Designing an antibody against protein NinG

The target is protein NinG, or possibly one domain of it, with this sequence: MSRKPSRKNLIKKLDNTFSQWIRLRYNKNEIAECVTCGKKDHWKKLQAGHFVGRKHYSTRWDQINVQVQCMGCNVFRYGEQYKFGLFINRTYGDGTTDELFKKSREIVKYMDEEIKDMINYYSELVEELK

The site is mostly a helical stretch near the end of that sequence, where acidic side chains sit among nonpolar and aromatic ones. The binder is an antibody Fv, a pair of heavy and light variable domains. All structures and binding changes here are computed, and none has been confirmed by measurement.

The starting design is: VH: EVQLVESGGGLVQPGGSLRLSCSASGFFLKFFDMHWVRQVPGKGLVWISFTDKDGKNIAYADSVRGRFIISRDNAKNTLYLEMNNLRGEDTAVYYCARGHSYLKDWGQGTLVTVSS VL: DIQLTQSPDSLAVSLGERATINCKSSQSLFNEHTNKNMLNWYQQRPGQPPRLLIHWATTRYSGVPDRFSGSGFGTDFTLTITSLQAEDVAIYYCQQGLETPLTFGQGTKLEIK

Binder residues carry the prefix H: for the heavy chain or L: for the light chain, and target residues have none. Numbering runs sequentially along each chain rather than following an antibody scheme. Each mutant is made from the parent, the best design so far, and compared with it.

At the start, the heavy chain's first binding loop, CDR-H1, lies along the target from M111 to Y121. H:K53 also rests against Y121, and H:K104 pairs with E124. The light chain covers E127 through K130 with L:T34, L:K36 and L:W56.

1. Assuming the binder acquires L:T34S/L:T59K, the complex is predicted to be more stable. In CDR-L1, the smaller serine keeps the threonine's contacts with E128 and L129. In CDR-L2, L:T59 has no lasting contact, whereas lysine reaches E127 and forms a salt bridge. Elsewhere, H:F31 gains contact with Y110, L:H33 hydrogen bonds to the N27 backbone, and H:F32 loses N120. The new charge pair is a plausible cause, though neither substitution is tested alone. Both are carried forward.

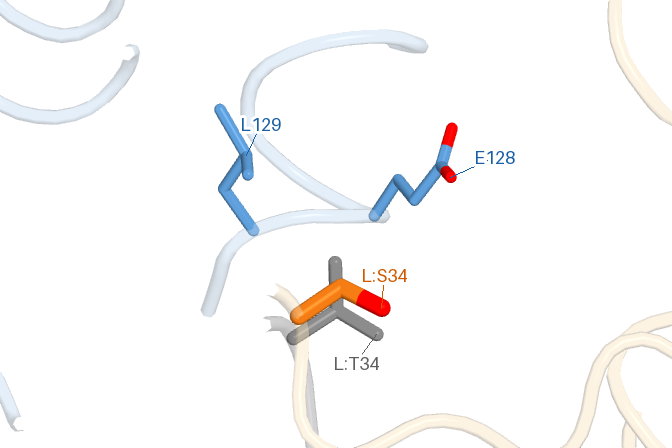
L:T34S beside target E128 and L129, with the old side chain in gray, the new one in orange and the target residues in blue. The close-ups each come from a single predicted structure, whose polar contacts are dashed; only those that persist from model to model count as bonds in the text.

2. The predicted binding verdict on L:L29V is an improvement. Neither leucine nor valine holds a contact with the target from this CDR-L1 position, but nearby L:K36 gains a hydrogen bond to the E128 backbone. The smaller side chain may act indirectly, by changing how the loop settles. This mutant becomes the parent.

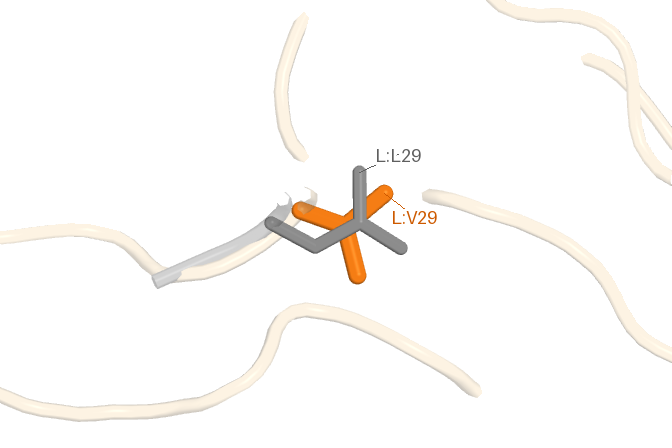
L:L29V, with no target residue near enough to be drawn.

3. The binder with H:F27E/H:S101Y is expected to bind far less avidly than the parent. In the parent, H:F27 only grazes D117, as H:S101 in CDR-H3 does E128. The mutant cannot be placed reliably on the target. Glutamate might be repelled by the acidic surface, or tyrosine might crowd the interface, but their effects cannot be separated. The parent stays.

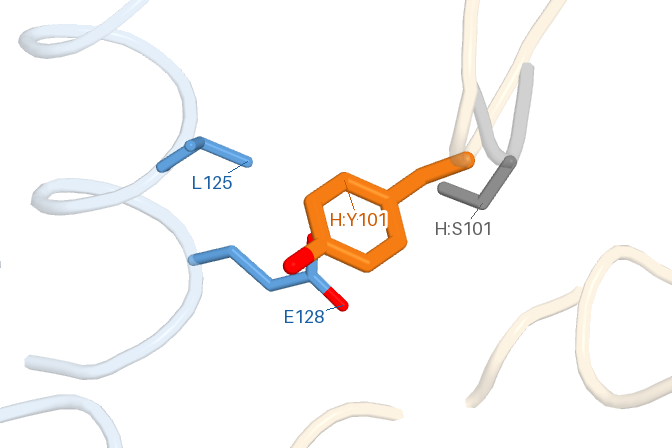
H:S101Y, overlaid on the parent's pose, with target L125 and E128.

4. Placed in the parent, H:F27I/L:S34T shifts predicted binding very unfavorably. Isoleucine makes fuller contact with D117 than phenylalanine does, but the restored threonine touches only E128, where serine also meets L129. Its neighbor L:H33 loses a hydrogen bond to the R25 backbone and its packing against Y26 and L129. A disturbed CDR-L1 may explain the drop, although either substitution could be responsible. Neither is kept.

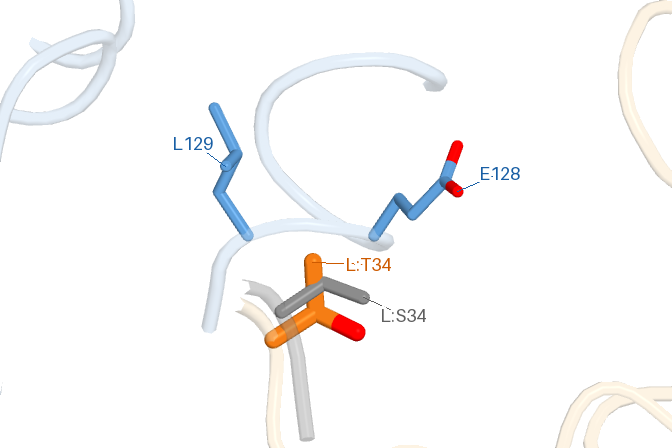
L:S34T with target E128 and L129.

5. If the binder takes on H:S101Y/H:K104N, the modelled complex is much less stable. No dependable binding arrangement emerges for this CDR-H3 pair. The parent's H:K104 lies against E124 and forms a salt bridge that a short, neutral asparagine cannot reproduce. Tyrosine again replaces the small serine near E128, which makes it a suspect without isolating its effect. The parent is unchanged.

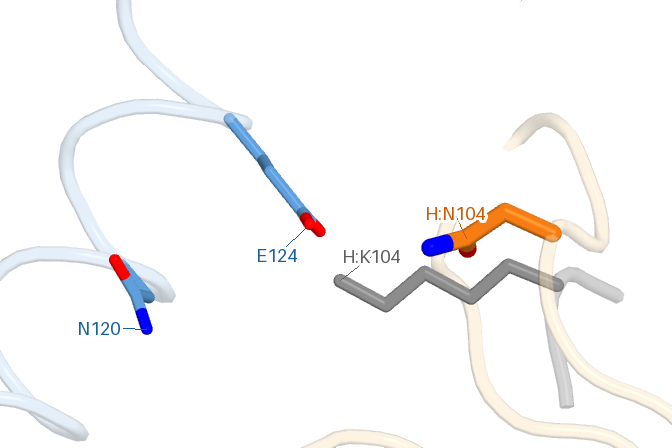
H:K104N with target N120 and E124.

6. For H:F32P/L:N31E, the computed verdict is much worse binding. The mutant's position on the target is uncertain, so the clues come from the parent, where H:F32 packs against D117 and Y121 and L:N31 brushes E128. Proline removes an aromatic surface and constrains the backbone, while glutamate brings negative charge toward an acid. Either could hurt, and both are dropped.

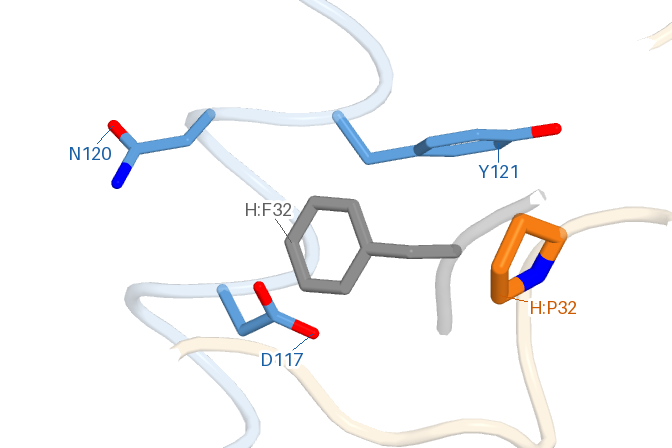
H:F32P with target D117, N120 and Y121.

7. With H:D33S/L:S34F, the binder is predicted to hold the target far less tightly than the parent does. H:D33 has only a glancing contact with Y121, while L:S34 sits against E128 and L129. The mutant finds no convincing fit. Phenylalanine may be too bulky for the serine's place, or the aspartate may help shape its own loop. The parent stands.

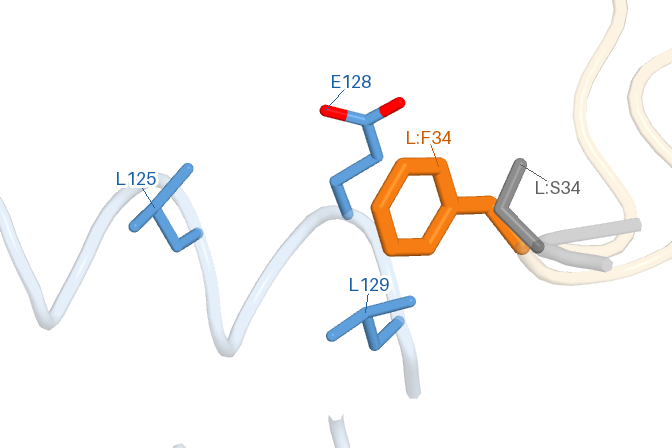
L:S34F, overlaid on the parent's pose, with target L125, E128 and L129.

8. Introducing H:K30M shifts computed binding unfavorably. This CDR-H1 lysine forms a salt bridge with E114, which methionine hardly touches. Methionine is also long and flexible but has no charge, so the loss of charge pairing is the likely cause. The lysine stays.

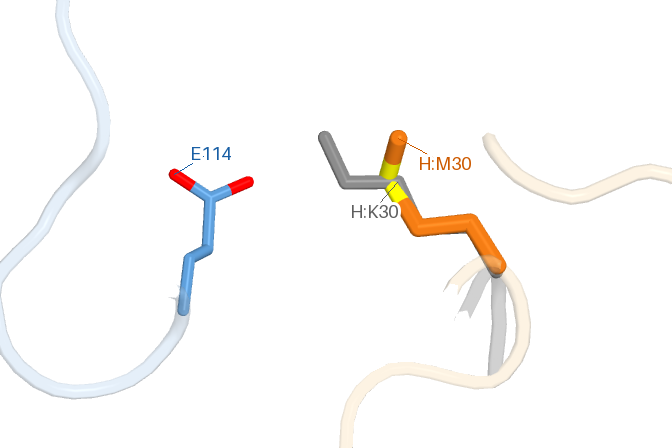
H:K30M with target E114.

9. Assuming the binder acquires H:K104L, the complex is expected to be less stable. Leucine gives up both the salt bridge and the packing with E124 and finds no lasting contact in return. L:K36 also loses its hydrogen bond to the E128 backbone. Here too, an acid on the target seems to prefer a positive partner to a nonpolar one, and the parent is retained.

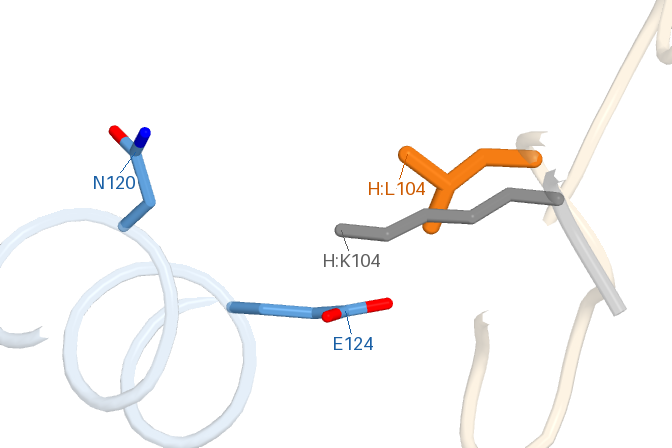
H:K104L with target N120 and E124.

10. The predicted verdict on H:F28M is sharply worsened binding. In the parent, this CDR-H1 phenylalanine lies against M111, E113 and E114 while its backbone hydrogen bonds to D117. With methionine, no trustworthy placement is found. Being hydrophobic is apparently not enough here, and the broad, rigid ring may be what seats the loop. The phenylalanine stays.

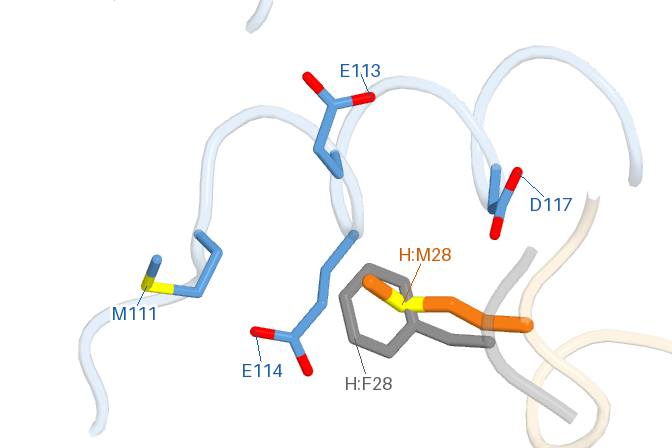
H:F28M with target M111, E113, E114 and D117.

11. The binder with L:N35K is expected to bind more avidly than the parent. The asparagine in CDR-L1 has no persistent target contact, but lysine donates a hydrogen bond to N29, in a target loop outside the main helix. Its extra reach probably makes this possible, and its charge may suit the acidic site. This mutant becomes the parent.

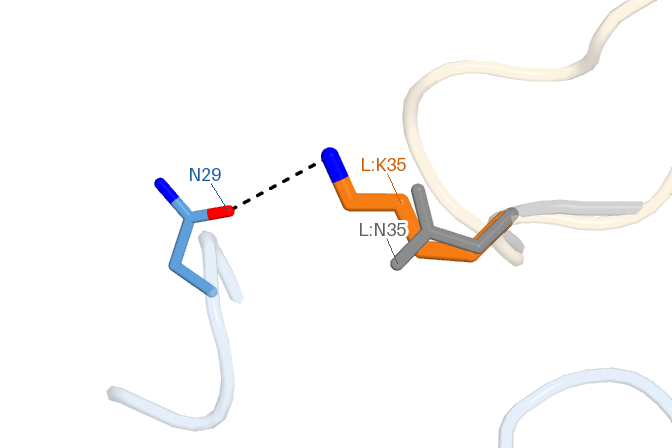
L:N35K with target N29.

12. Placed in the parent, H:F27Y/L:W56R moves predicted binding strongly for the worse. Tyrosine adds a hydroxyl to a ring that only skims D117, and arginine replaces the CDR-L2 tryptophan lying across E127 and E128. The mutant's contacts cannot be assigned with confidence. Positive charge may be a poor trade for the tryptophan's flat surface, though the paired change leaves this open. Neither is kept.

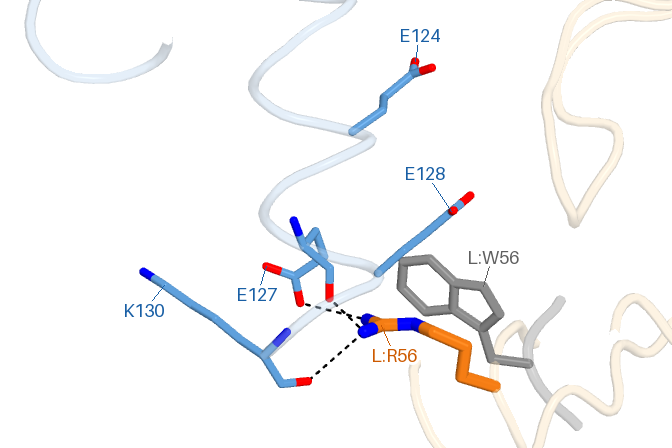
L:W56R with target E124, E127, E128 and K130.

13. If the binder takes on H:F31S, the computed complex is far less stable. The phenylalanine in CDR-H1 packs against Y110, E114, D117 and M118, whereas serine makes only faint contact with D117, M118 and Y121. A small polar side chain probably leaves this patch poorly covered. The parent stays.

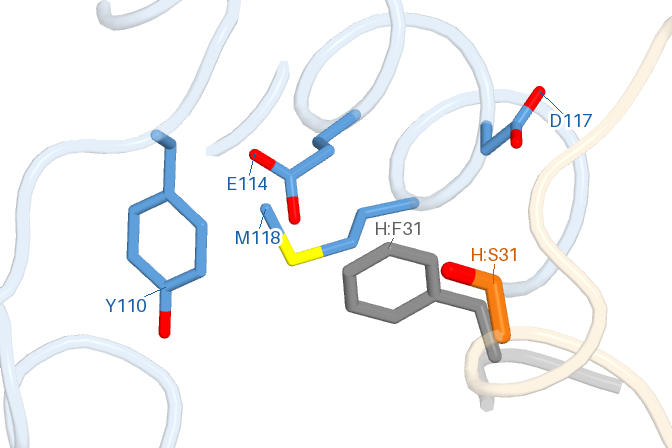
H:F31S with target Y110, E114, D117 and M118.

14. For H:F31W/H:F32I, the modelled verdict is much weaker binding. Tryptophan loses Y110 but keeps E114, D117 and M118, adds Y121 and Y122, and hydrogen bonds to E114. Next door, isoleucine loses the contacts that H:F32 makes with D117, N120 and Y121. That loss may outweigh the gains, or the larger ring may displace the loop. Both substitutions are dropped.

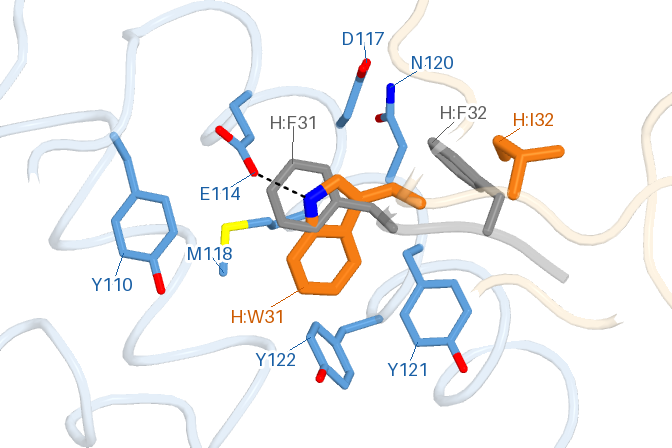
H:F31W/H:F32I with target Y110, E114, D117, M118, N120, Y121 and Y122.

15. With H:F28R, the binder is predicted to bind far less avidly than the parent. Arginine could in principle pair with E113 or E114, which the phenylalanine touches along with M111, yet the mutant has no well-defined place on the target. Together with the methionine result, this suggests that the position depends on the ring's shape. The parent is retained.

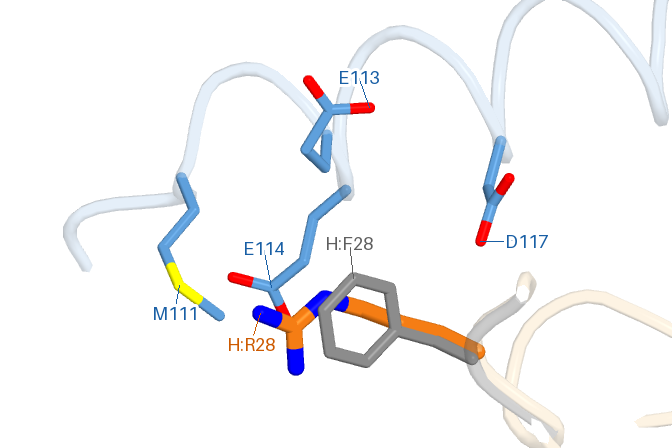
H:F28R, overlaid on the parent's pose, with target M111, E113, E114 and D117.

16. Introducing H:F31V/L:L102W shifts predicted binding favorably. Valine gives up Y110 and E114, keeps D117 and M118, and picks up Y121, so a compact nonpolar group seems able to pack where serine cannot. In CDR-L3, neither leucine nor tryptophan has a lasting target contact, while H:H100 in CDR-H3 now rests against L125. The loops may have adjusted to each other, but neither substitution can be credited alone. Both are carried forward.

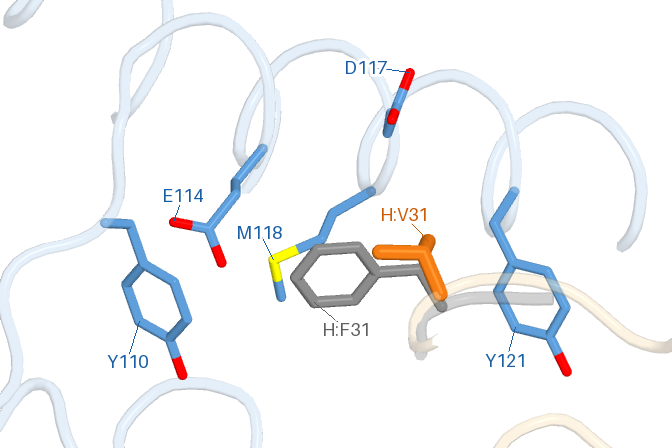
H:F31V with target Y110, E114, D117, M118 and Y121.

Mutant 16 is the best design overall and is predicted to bind far better than the start. It carries H:F31V in the heavy chain and L:L29V/L:T34S/L:N35K/L:T59K/L:L102W in the light chain.

Its sequence is: VH: EVQLVESGGGLVQPGGSLRLSCSASGFFLKVFDMHWVRQVPGKGLVWISFTDKDGKNIAYADSVRGRFIISRDNAKNTLYLEMNNLRGEDTAVYYCARGHSYLKDWGQGTLVTVSS VL: DIQLTQSPDSLAVSLGERATINCKSSQSVFNEHSKKNMLNWYQQRPGQPPRLLIHWATKRYSGVPDRFSGSGFGTDFTLTITSLQAEDVAIYYCQQGLETPWTFGQGTKLEIK

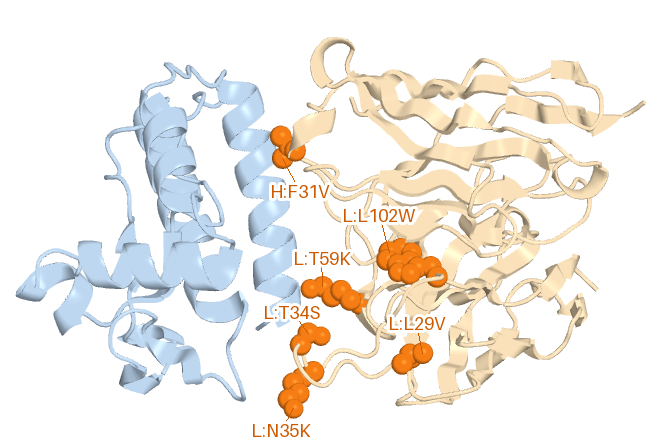
The whole final complex, with the target in pale blue, the binder in pale orange and the side chains that differ from the start as orange spheres.

So what does NinG want from a binder? The predictions favor lysines facing the acids along its helix: H:K30 at E114, H:K104 at E124 and, on less direct evidence, L:K59 at E127. They also favor flat aromatic surfaces, most clearly H:F28 against M111, E113 and E114, and probably H:F32 against Y121 and L:W56 across E127 and E128. Heavy position 31 appears to need a nonpolar side chain over M118, and valine suffices in the final design.

In CDR-L1, the favored design has a small L:S34 beside E128, with L:H33 and L:K36 hydrogen bonding to the target backbone. L:V29 helps without a direct contact, and L:K35 helps too, although its bond to N29 is not among the final contacts.

The predictions argue against neutralizing the heavy chain's salt bridges, replacing the ring of H:F28, or putting serine at heavy position 31. More tentatively, because the evidence comes from paired substitutions, they discourage adding acids near this acidic surface or placing bulky rings beside E128 at heavy position 101 and light position 34.